Recognition of SdhE by an antibody Fv

The site considered here on SdhE, a bacterial FAD assembly factor, poses a problem of mixed chemistry. Aromatic and aliphatic side chains on its helices lie among acidic residues, next to a loop that carries arginines. A binder has to cover the nonpolar surface while leaving the charged and polar groups either in water or paired with suitable partners.

Target sequence: MSRFHNSYYKVLDLTDLKKKTLWQCRRGLWELDAILTPFVENHFQNLDINQQNLLIKLLSYEDIDIFDILVTKKQVDLDNEMTKLVNLILSKHLETTKESI

Starting antibody Fv: VH: EVQLLESGGGLVQPGGSLRLSCAASGFTVSDYFMSWVRQAPGKGLELVSDISRERPRPATYYSDSVKDRFTISRDDSKNTLYLQMNSLRAEDTAVYYCTVSIDGYLAYWGQGTLVTVSS VL: DIQLTQSPSSLSASVGDRVTITCRASQSVDLVGFKSLHWYQQKPGKAPKLLIYRISTLQSGVPSRFSGSGSGTDFTLTISSLQPEDFATYYCQHSYLSIPTFGGGTKVEIK

A model of the two together, with the target as the first chain:
């Protein structure tokens, strides 16, 4: 067994997964960054494993597709569980919009 | 104390090139959206180019007037933003400002550097 | 694309006057709770500086005589009692898809 291989997998514990996910929230559109980064910073640890996996899947989309999901268009052909996650992200964003500097 | 110090402006002939630099202090350039904004003499403000926070896939934007001629970049080791300007035209004559964006507003501005494109 | 139209393009007023500058967007700037309309002051020969962000929040160090308001497509910057140091050009700004766009500016001259 390779010690290098085992050390890599240990780096991906929950704290490391949050850091990796937070890095993926850095987008090419400021609107997405402003919605996603605070959500992961403040709420990632409160998500169950299915929601964490759905978030990682959402972050794999292209910026313009995420923008159409979160910002401009509510009617995207999303499954039920992704829709629930999107609604949670938006609700948390709306709670914070008046406090940001 | 955020500071942005532009340099590299000057007089250049049409078709020439310049590279503008914006040395930053008080923050890390890779953590912020940054922009170049220009102002032609007696005119208003116009976005030139924008660059996203670092990683995983940095994004750039260019206004149509400069697309394919200008390149925005940054060097994280020098904490510096750049604007490479090629194929310069008379209408590129302006003061060029380096800016830091927070949630879409331009919170900090440098002093500007003048670029004059004249034969 | 969202275009910003400022009016008036210039005005002349006396010290102590109440001054109002308007900025109109070609379509609503209110997306998902973003208050993406901001104001800048630029004095001759100087860089612009942030005055008001998110429609109505004053930047640190900005005097309380400045205020911003509005929603949807119509926004105003108000100076409640104009001072000699308020001689400047004022710009509104909006960002969409990470692209800041600016109004044409309003030049304020003190009589």
């Amino acid at each position: 067994m390779s010690r290098f291989h085992n050390s890599y997998y240990k780096v991906l514990d929950l704290t490391d997964l949050k850091k990796k996910t937070l890095w993926q929230c850095r987008r090419g559109l400021w609107e997405l960054d402003a919605i996603l980064t605070p959500f992961v910073e403040n709420h990632f640890q409160n998500l169950d494993i299915n929601q964490q996996n759905l978030l990682i899947k959402l972050l794999s989309y292209e910026d313009i597709d995420i923008f159409d999901i979160l910002v401009t268009k509510k009617q995207v052909d999303l499954d039920n569980e992704m829709t629930k996650l999107v609604n949670l992200i938006l609700s948390k964003h709306l709670e914070t919009t008046k406090e940001s500097i | 104390e955020v500071q942005l110090l532009e340099s590299g402006g000057g007089l250049v002939q049409p078709g020439g090139s310049l590279r503008l630099s914006c040395a930053a202090s008080g923050f890390t350039v890779s953590d912020y959206f940054m922009s170049w904004v220009r102002q032609a003499p007696g005119k208003g403000l116009e976005l030139v180019s924008d660059i996203s926070r670092e990683r995983p896939r940095p994004a750039t934007y260019y206004s149509d007037s400069v697309k394919d001629r200008f390149t925005i970049s940054r060097d994280d080791s020098k904490n510096t933003l750049y604007l490479q300007m090629n194929s310069l035209r008379a209408e590129d004559t302006a003061v060029y400002y380096c800016t830091v964006s927070i949630d879409g507003y331009l919170a900090y501005w440098g002093q500007g550097t003048l670029v004059t494109v004249s034969s | 694309d969202i275009q910003l139209t400022q009016s008036p393009s210039s005005l002349s007023a006396s010290v102590g006057d109440r001054v109002t500058i308007t900025c109109r967007a070609s379509q609503s700037v209110d997306l998902v709770g973003f208050k993406s309309l901001h104001w800048y002051q630029q004095k001759p020969g100087k860089a612009p500086k942030l005055l008001i962000y998110r429609i109505s929040t004053l930047q640190s160090g900005v005097p309380s005589r400045f205020s911003g308001s509005g929603s949807g497509t119509d926004f105003t910057l108000t100076i409640s009692s104009l001072q000699p140091e308020d001689f400047a050009t004022y710009y509104c700004q909006h960002s969409y898809l990470s692209i800041p766009t600016f109004g044409g500016g309003t030049k304020v001259e003190i009589k």

Residues are numbered sequentially along each chain, without an antibody numbering scheme. All structures and effects on binding are computed, and none is measured.

In the starting model, heavy-chain D31 forms a salt bridge with target R26, and heavy-chain R53 forms one with target D33. Heavy-chain F33 and light-chain F34 both rest against target W30, while the light-chain loops also reach target F67, V71 and H93. Each trial alters the parent, meaning the best design so far, and is compared with it.

Trial 1. Light-chain Y96F gives a better predicted binder. This CDR-L3 ring lies against target F67 with or without its hydroxyl. Nearby, light-chain S95 gains a backbone hydrogen bond to target W30, and light-chain S98 loses one to target E31. A less polar ring may suit a phenylalanine neighbour, although the contacts do not establish the cause. The substitution is carried forward.

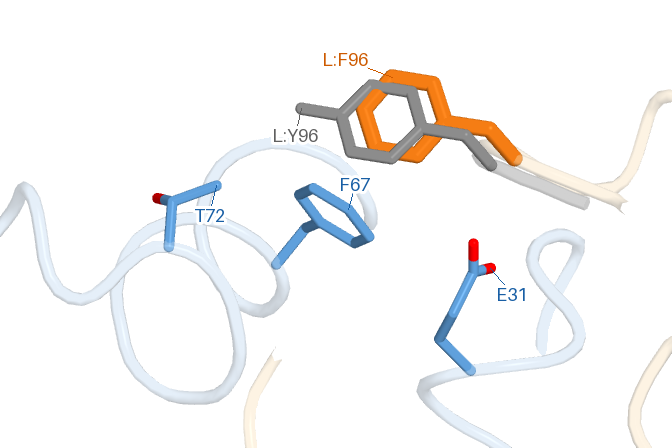
Light-chain Y96F near target E31, F67 and T72, with the old side chain in gray, the new one in orange and target residues in blue. These views use one predicted model apiece and draw its polar contacts as dashes; the text goes by what most predictions agree on, which may be fewer bonds.

Trial 2. With light-chain S36N, predicted affinity rises. Serine and asparagine at this CDR-L1 position both only graze target W30, so the contacts offer no explanation for the gain. The variant becomes the parent.

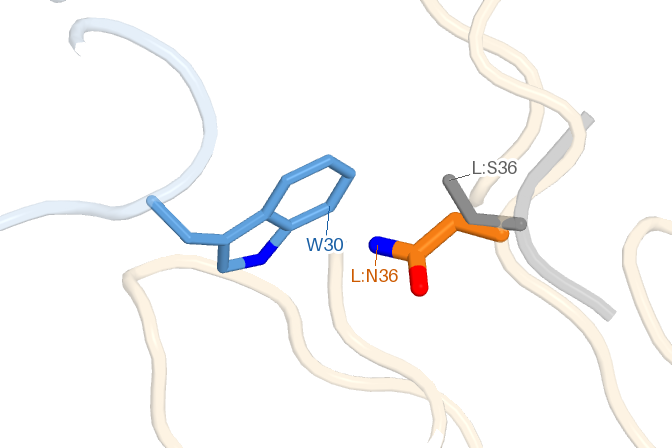
Light-chain S36N beside target W30.

Trial 3. Heavy-chain D103Y + light-chain P100Q makes the modelled interaction stronger. The CDR-H3 aspartate touches target W30, whereas tyrosine extends over target A34 and P38 as well. Light-chain position 100, in CDR-L3, has no lasting contact in either form. Among the surrounding changes, heavy-chain F33 comes against target D33 and light-chain S98 loses contacts with target L29 and W30. An aromatic ring plausibly suits this nonpolar patch better than a carboxylate, which is costly to remove from water, but the trial does not separate the substitutions. Both are kept.

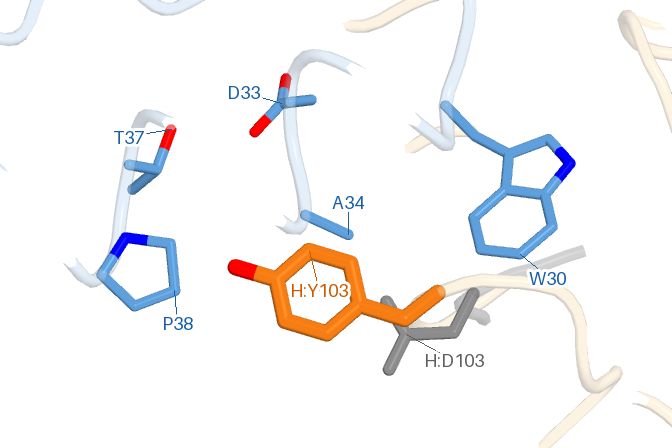
Heavy-chain D103Y with target W30, D33, A34, T37 and P38.

Trial 4. Heavy-chain R57S + light-chain S95A leaves computed binding about the same. Heavy-chain position 57, in CDR-H2, makes no persistent contact before or after. In CDR-L3, alanine gives up the serine's hydrogen bond to target W30 but stays against that residue, which suggests that the bond adds little. The parent is retained.

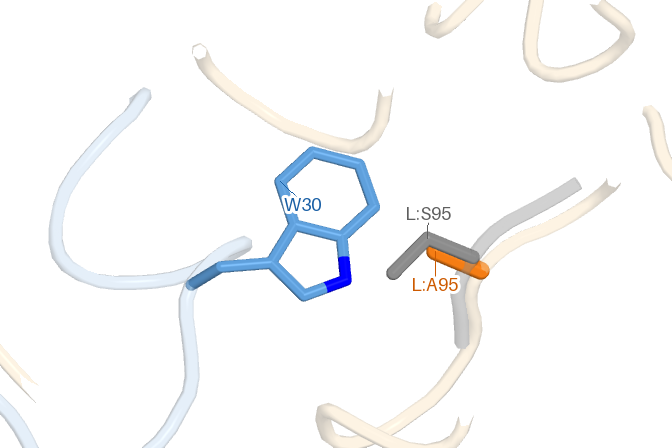
Light-chain S95A beside target W30.

Trial 5. Light-chain V32L + F96Y scores about level with the parent. Leucine in CDR-L1 reproduces the valine's contact with target V71 and its backbone hydrogen bond to target H93. The restored tyrosine still meets target F67, and the advantage that phenylalanine shows in trial 1 is not evident in this combination. Neither substitution is adopted.

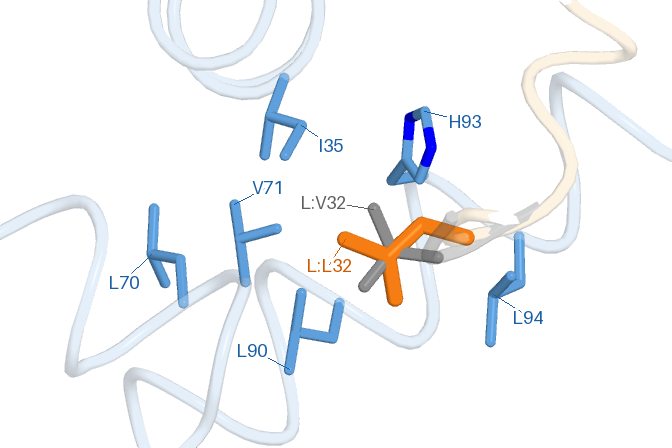
Light-chain V32L among target I35, L70, V71, L90, H93 and L94.

Trial 6. Heavy-chain R55L is a poorer predicted binder. The CDR-H2 arginine lies along target R26 and R27 and donates a hydrogen bond to the backbone of target R26. Leucine preserves the packing and removes a like-charge approach to target R27, but its side chain cannot make the bond. Heavy-chain R53 also loses a hydrogen bond to target T37. These polar contacts appear to be worth more than the relief of repulsion, and the arginine stays.

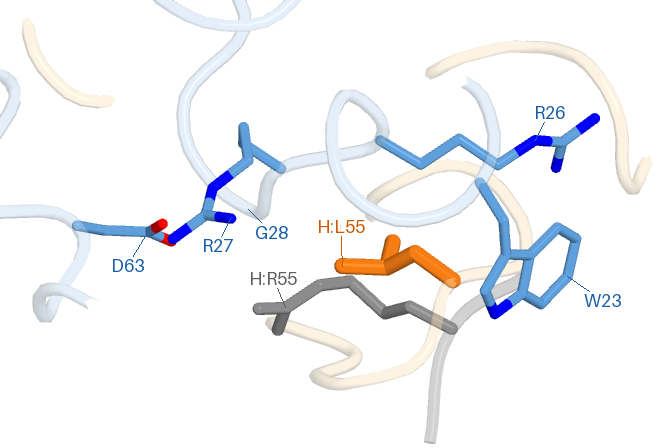
Heavy-chain R55L with target W23, R26, R27, G28 and D63.

Trial 7. With heavy-chain R55N + light-chain F34Y + light-chain L97Y, predicted affinity falls. Asparagine touches target R26 without the arginine's hydrogen bond or its contact with target R27. Light-chain F34, in CDR-L1, fits among target W30, E31, A34, I35 and H93, but tyrosine there keeps only the tryptophan, perhaps because its hydroxyl is hard to accommodate. Light-chain Y97, in CDR-L3, adds contact with target I64. The loss cannot be assigned to any one substitution, and all are discarded.

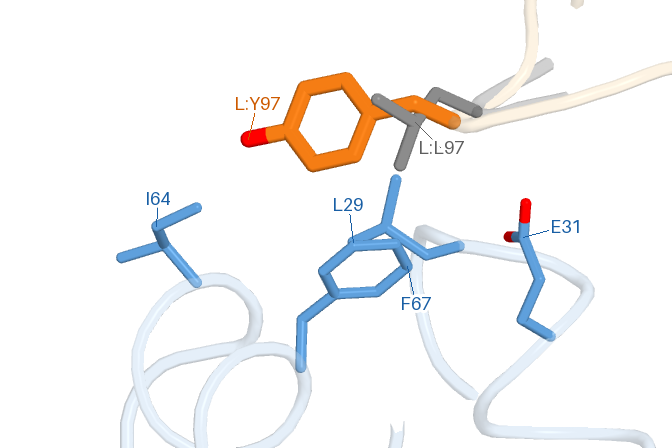
Light-chain L97Y with target L29, E31, I64 and F67.

Trial 8. Light-chain S95A alone leaves predicted affinity essentially unchanged. Contact with target W30 survives, while the serine's hydrogen bond to it disappears, as does a bond from light-chain S98 to the backbone of target G28. A hydrogen bond can be worth little when water serves its partners equally well, which may be the case here. The parent stands.

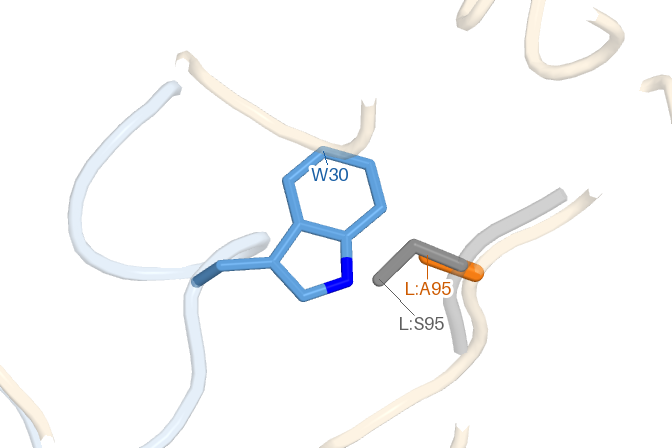
Light-chain S95A and target W30.

Trial 9. Heavy-chain R57S alone makes no appreciable difference to the modelled interaction. Neither side chain engages the target steadily, and the bond from light-chain S98 to target G28 again lapses without evident cost. Together with trial 8, this suggests that trial 4 combines neutral substitutions and conceals no opposing effects. The serine is not carried forward.

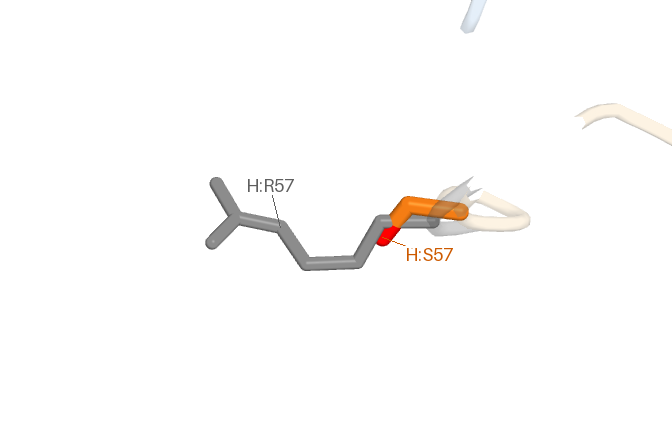
Heavy-chain R57S, with no target residue close enough to be drawn.

Trial 10. For light-chain F34L + L97G, computed binding goes down. The new leucine reaches target W30 and E31 but loses the ring's contacts with target A34, I35 and H93. Glycine bonds through its backbone to target W30 as well as E31, yet has no side chain to cover target L29 and F67. Both substitutions remove nonpolar contact, a likely source of the decline, though their shares are unknown. Neither is kept.

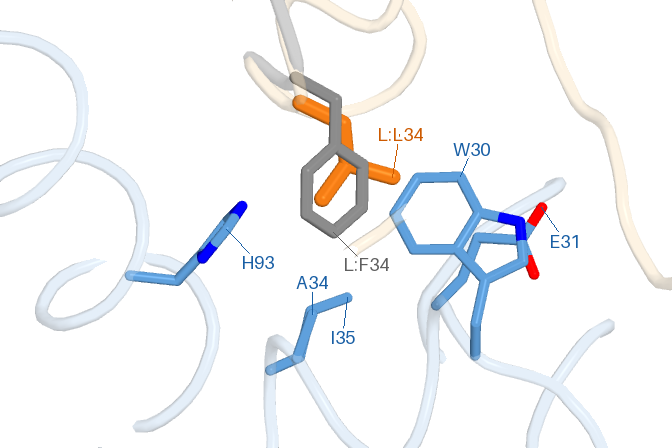
Light-chain F34L among target W30, E31, A34, I35 and H93.

Trial 11. Heavy-chain S52N scores below the parent. The CDR-H2 serine only brushes target R27 and G28. Asparagine settles against target G28, but heavy-chain F33 and A59 lose their contacts with that glycine, and heavy-chain R53 no longer packs against target D33. The larger side chain seems to crowd out its neighbours, and serine remains.

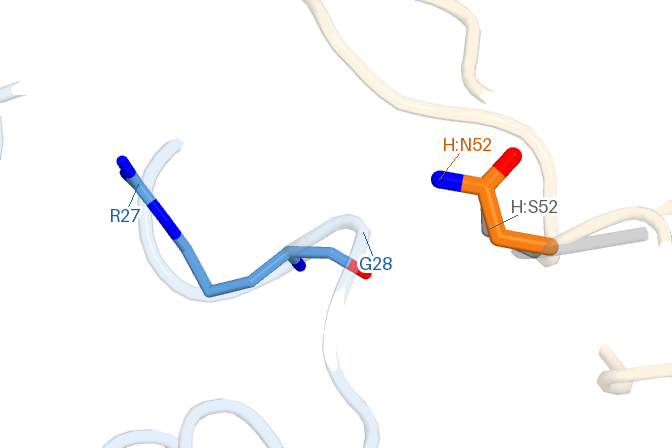
Heavy-chain S52N beside target R27 and G28.

Trial 12. With light-chain V32L alone, computed binding holds about steady. The contact with target V71 persists, as does the bond to target H93, which uses the binder's backbone and so needs no particular side chain. Elsewhere, heavy-chain Y103 gains a hydrogen bond to target D33 and heavy-chain R53 loses one to target T37. The extra carbon brings no evident benefit, and the parent keeps valine.

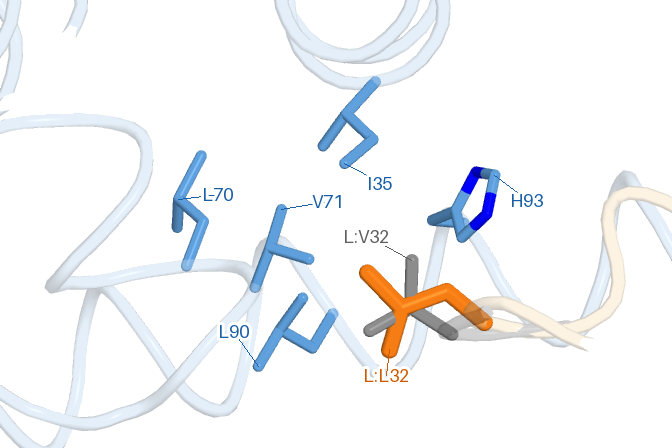
Light-chain V32L with target I35, L70, V71, L90 and H93.

Trial 13. Heavy-chain Y103D + light-chain K35D + light-chain S95G makes the modelled interaction much weaker. Aspartate in CDR-H3 keeps target W30 but gives up target A34 and P38. In CDR-L1, the lysine's hydrogen bond to the backbone of target T97 is replaced by a glancing contact with target I101. Glycine in CDR-L3 loses both the hydrogen bond and the close fit to target W30. Reduced packing and new carboxylates near an acidic helix may each contribute. The parent is unchanged.

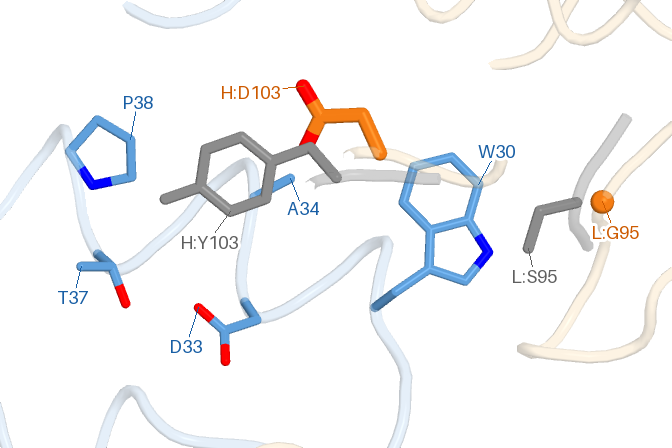
Heavy-chain Y103D and light-chain S95G with target W30, D33, A34, T37 and P38.

Trial 14. Predicted affinity for heavy-chain R55Y falls. Tyrosine lies against target W23 in place of target R26 and R27. It bonds to target R26 through its own backbone, but the bond made by the arginine side chain is gone. Heavy-chain S30 also loses its bond to target R26, and heavy-chain R53 loses packing with target D33 and its bond to target T37. As with leucine, the inference is that arginine supports a polar network that bulk cannot replace. The substitution is dropped.

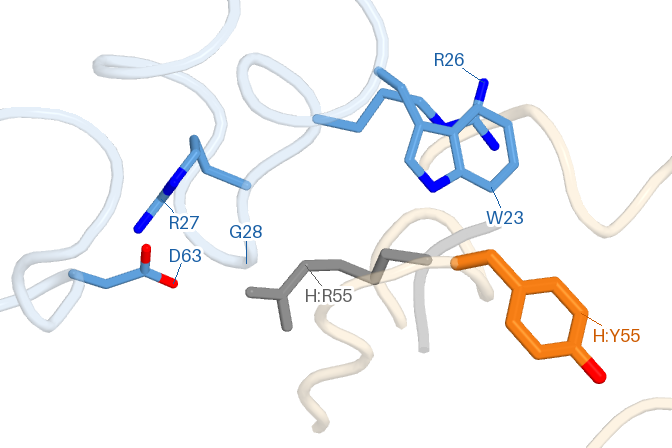
Heavy-chain R55Y with target W23, R26, R27, G28 and D63.

Trial 15. Heavy-chain S101N + light-chain S95A + light-chain L97T scores above the parent. Threonine preserves the leucine's contacts with target L29, F67 and E31 and adds a backbone hydrogen bond to target W30. Glycine makes that bond too in trial 10, but without the packing. Alanine stays against target W30, and heavy-chain position 101, in CDR-H3, has no lasting contact in either form. Heavy-chain Y103 gains a hydrogen bond to target D33, while some contacts with target G28 and T37 lapse. Since light-chain S95A is neutral alone, the gain probably involves one or both of the other substitutions. All three enter the parent.

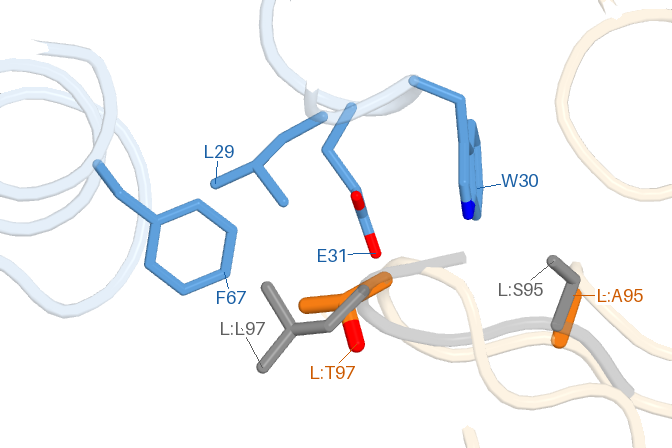
Light-chain L97T and S95A with target L29, W30, E31 and F67.

Trial 16. Light-chain R54F is a far poorer predicted binder. The CDR-L2 arginine only skims target I101, phenylalanine finds no steady contact, and light-chain A95 comes away from target W30. Such small changes do not account for so large a loss. The arginine may support neighbouring loops or contribute through its charge, and it is retained.

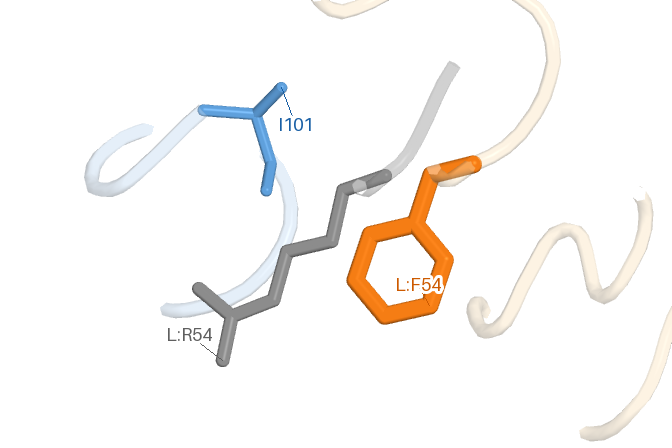
Light-chain R54F near target I101.

Trial 17. With heavy-chain Y103F, computed binding goes down. The ring still covers target W30, D33 and A34, but the hydrogen bond to target D33 leaves with the hydroxyl. Renewed contact between heavy-chain F33 and target G28 does not compensate. Because only the hydroxyl is removed, the result suggests that a donor facing this carboxylate is useful in the present parent. Tyrosine stays.

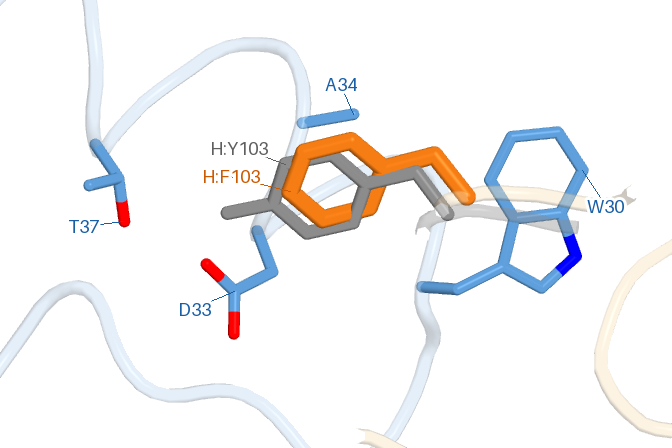
Heavy-chain Y103F with target W30, D33, A34 and T37.

Trial 18. Heavy-chain R55Y + light-chain V32L + light-chain K35Q scores far below the parent. Tyrosine rests on target W23 and R26 without the arginine's hydrogen bond, leucine repeats the valine's contacts, and glutamine exchanges a faint touch on target T97 for packing against target I101. Hydrogen bonds from heavy-chain E54 to target R26 and from heavy-chain Y103 to target D33 also vanish. In the earlier parent, heavy-chain R55Y is unfavourable alone and light-chain V32L is neutral, so the tyrosine probably contributes. The glutamine may deepen the loss but is not tested alone. None is adopted.

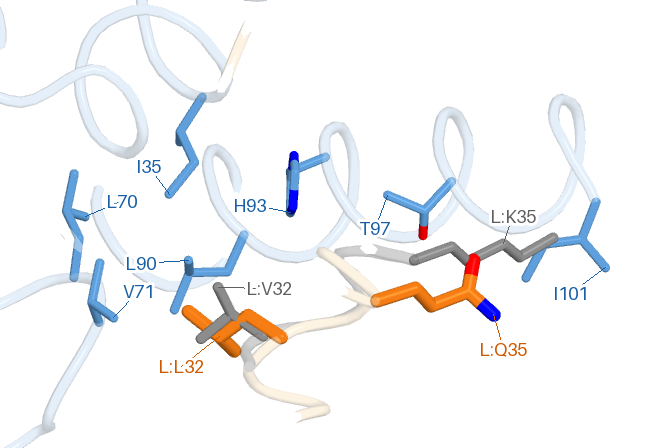
Light-chain V32L and K35Q with target residues including V71, H93, T97 and I101.

The best design overall is that of trial 15, a far better predicted binder than the starting Fv, with a confidently modelled interface. It carries heavy-chain S101N + D103Y and light-chain S36N + S95A + Y96F + L97T + P100Q.

Final design: VH: EVQLLESGGGLVQPGGSLRLSCAASGFTVSDYFMSWVRQAPGKGLELVSDISRERPRPATYYSDSVKDRFTISRDDSKNTLYLQMNSLRAEDTAVYYCTVNIYGYLAYWGQGTLVTVSS VL: DIQLTQSPSSLSASVGDRVTITCRASQSVDLVGFKNLHWYQQKPGKAPKLLIYRISTLQSGVPSRFSGSGSGTDFTLTISSLQPEDFATYYCQHAFTSIQTFGGGTKVEIK

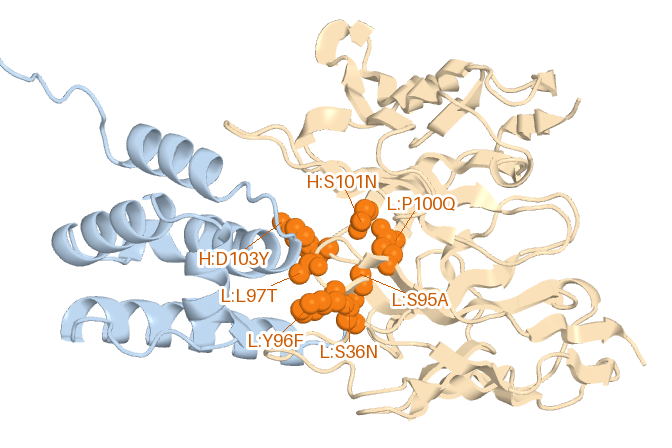
The whole final complex, with the target in pale blue, the binder in pale orange and side chains that differ from the start as orange spheres.

The predictions favour a binder that surrounds target W30 with aromatic rings, supplied here by heavy-chain F33 and Y103 and light-chain F34. Each ring has its own setting. Tyrosine is preferred at heavy-chain 103, where its hydroxyl reaches target D33, while phenylalanine gives the fullest contact of the residues tried at light-chain 34. Toward target L29 and F67, the favoured design places a ring at light-chain 96 and, at light-chain 97, a threonine that combines packing with backbone hydrogen bonds. Along the target's arginine loop, the models favour a small residue at heavy-chain 52 and arginine at heavy-chain 55, alongside the salt bridges of heavy-chain D31 and R53, which are never varied. Light-chain N36 and R54 are also preferred, for reasons the contacts leave open.

There is latitude for valine or leucine at light-chain 32, serine or alanine at light-chain 95, and arginine or serine at heavy-chain 57. The predictions argue against enlarging heavy-chain S52, removing the hydroxyl of heavy-chain Y103, or putting hydrophobic residues in place of heavy-chain R55 or light-chain R54. On the weaker evidence of combined substitutions, they also discourage glycine at light-chain 95 or 97, aspartate at heavy-chain 103, and replacement of light-chain F34 or K35.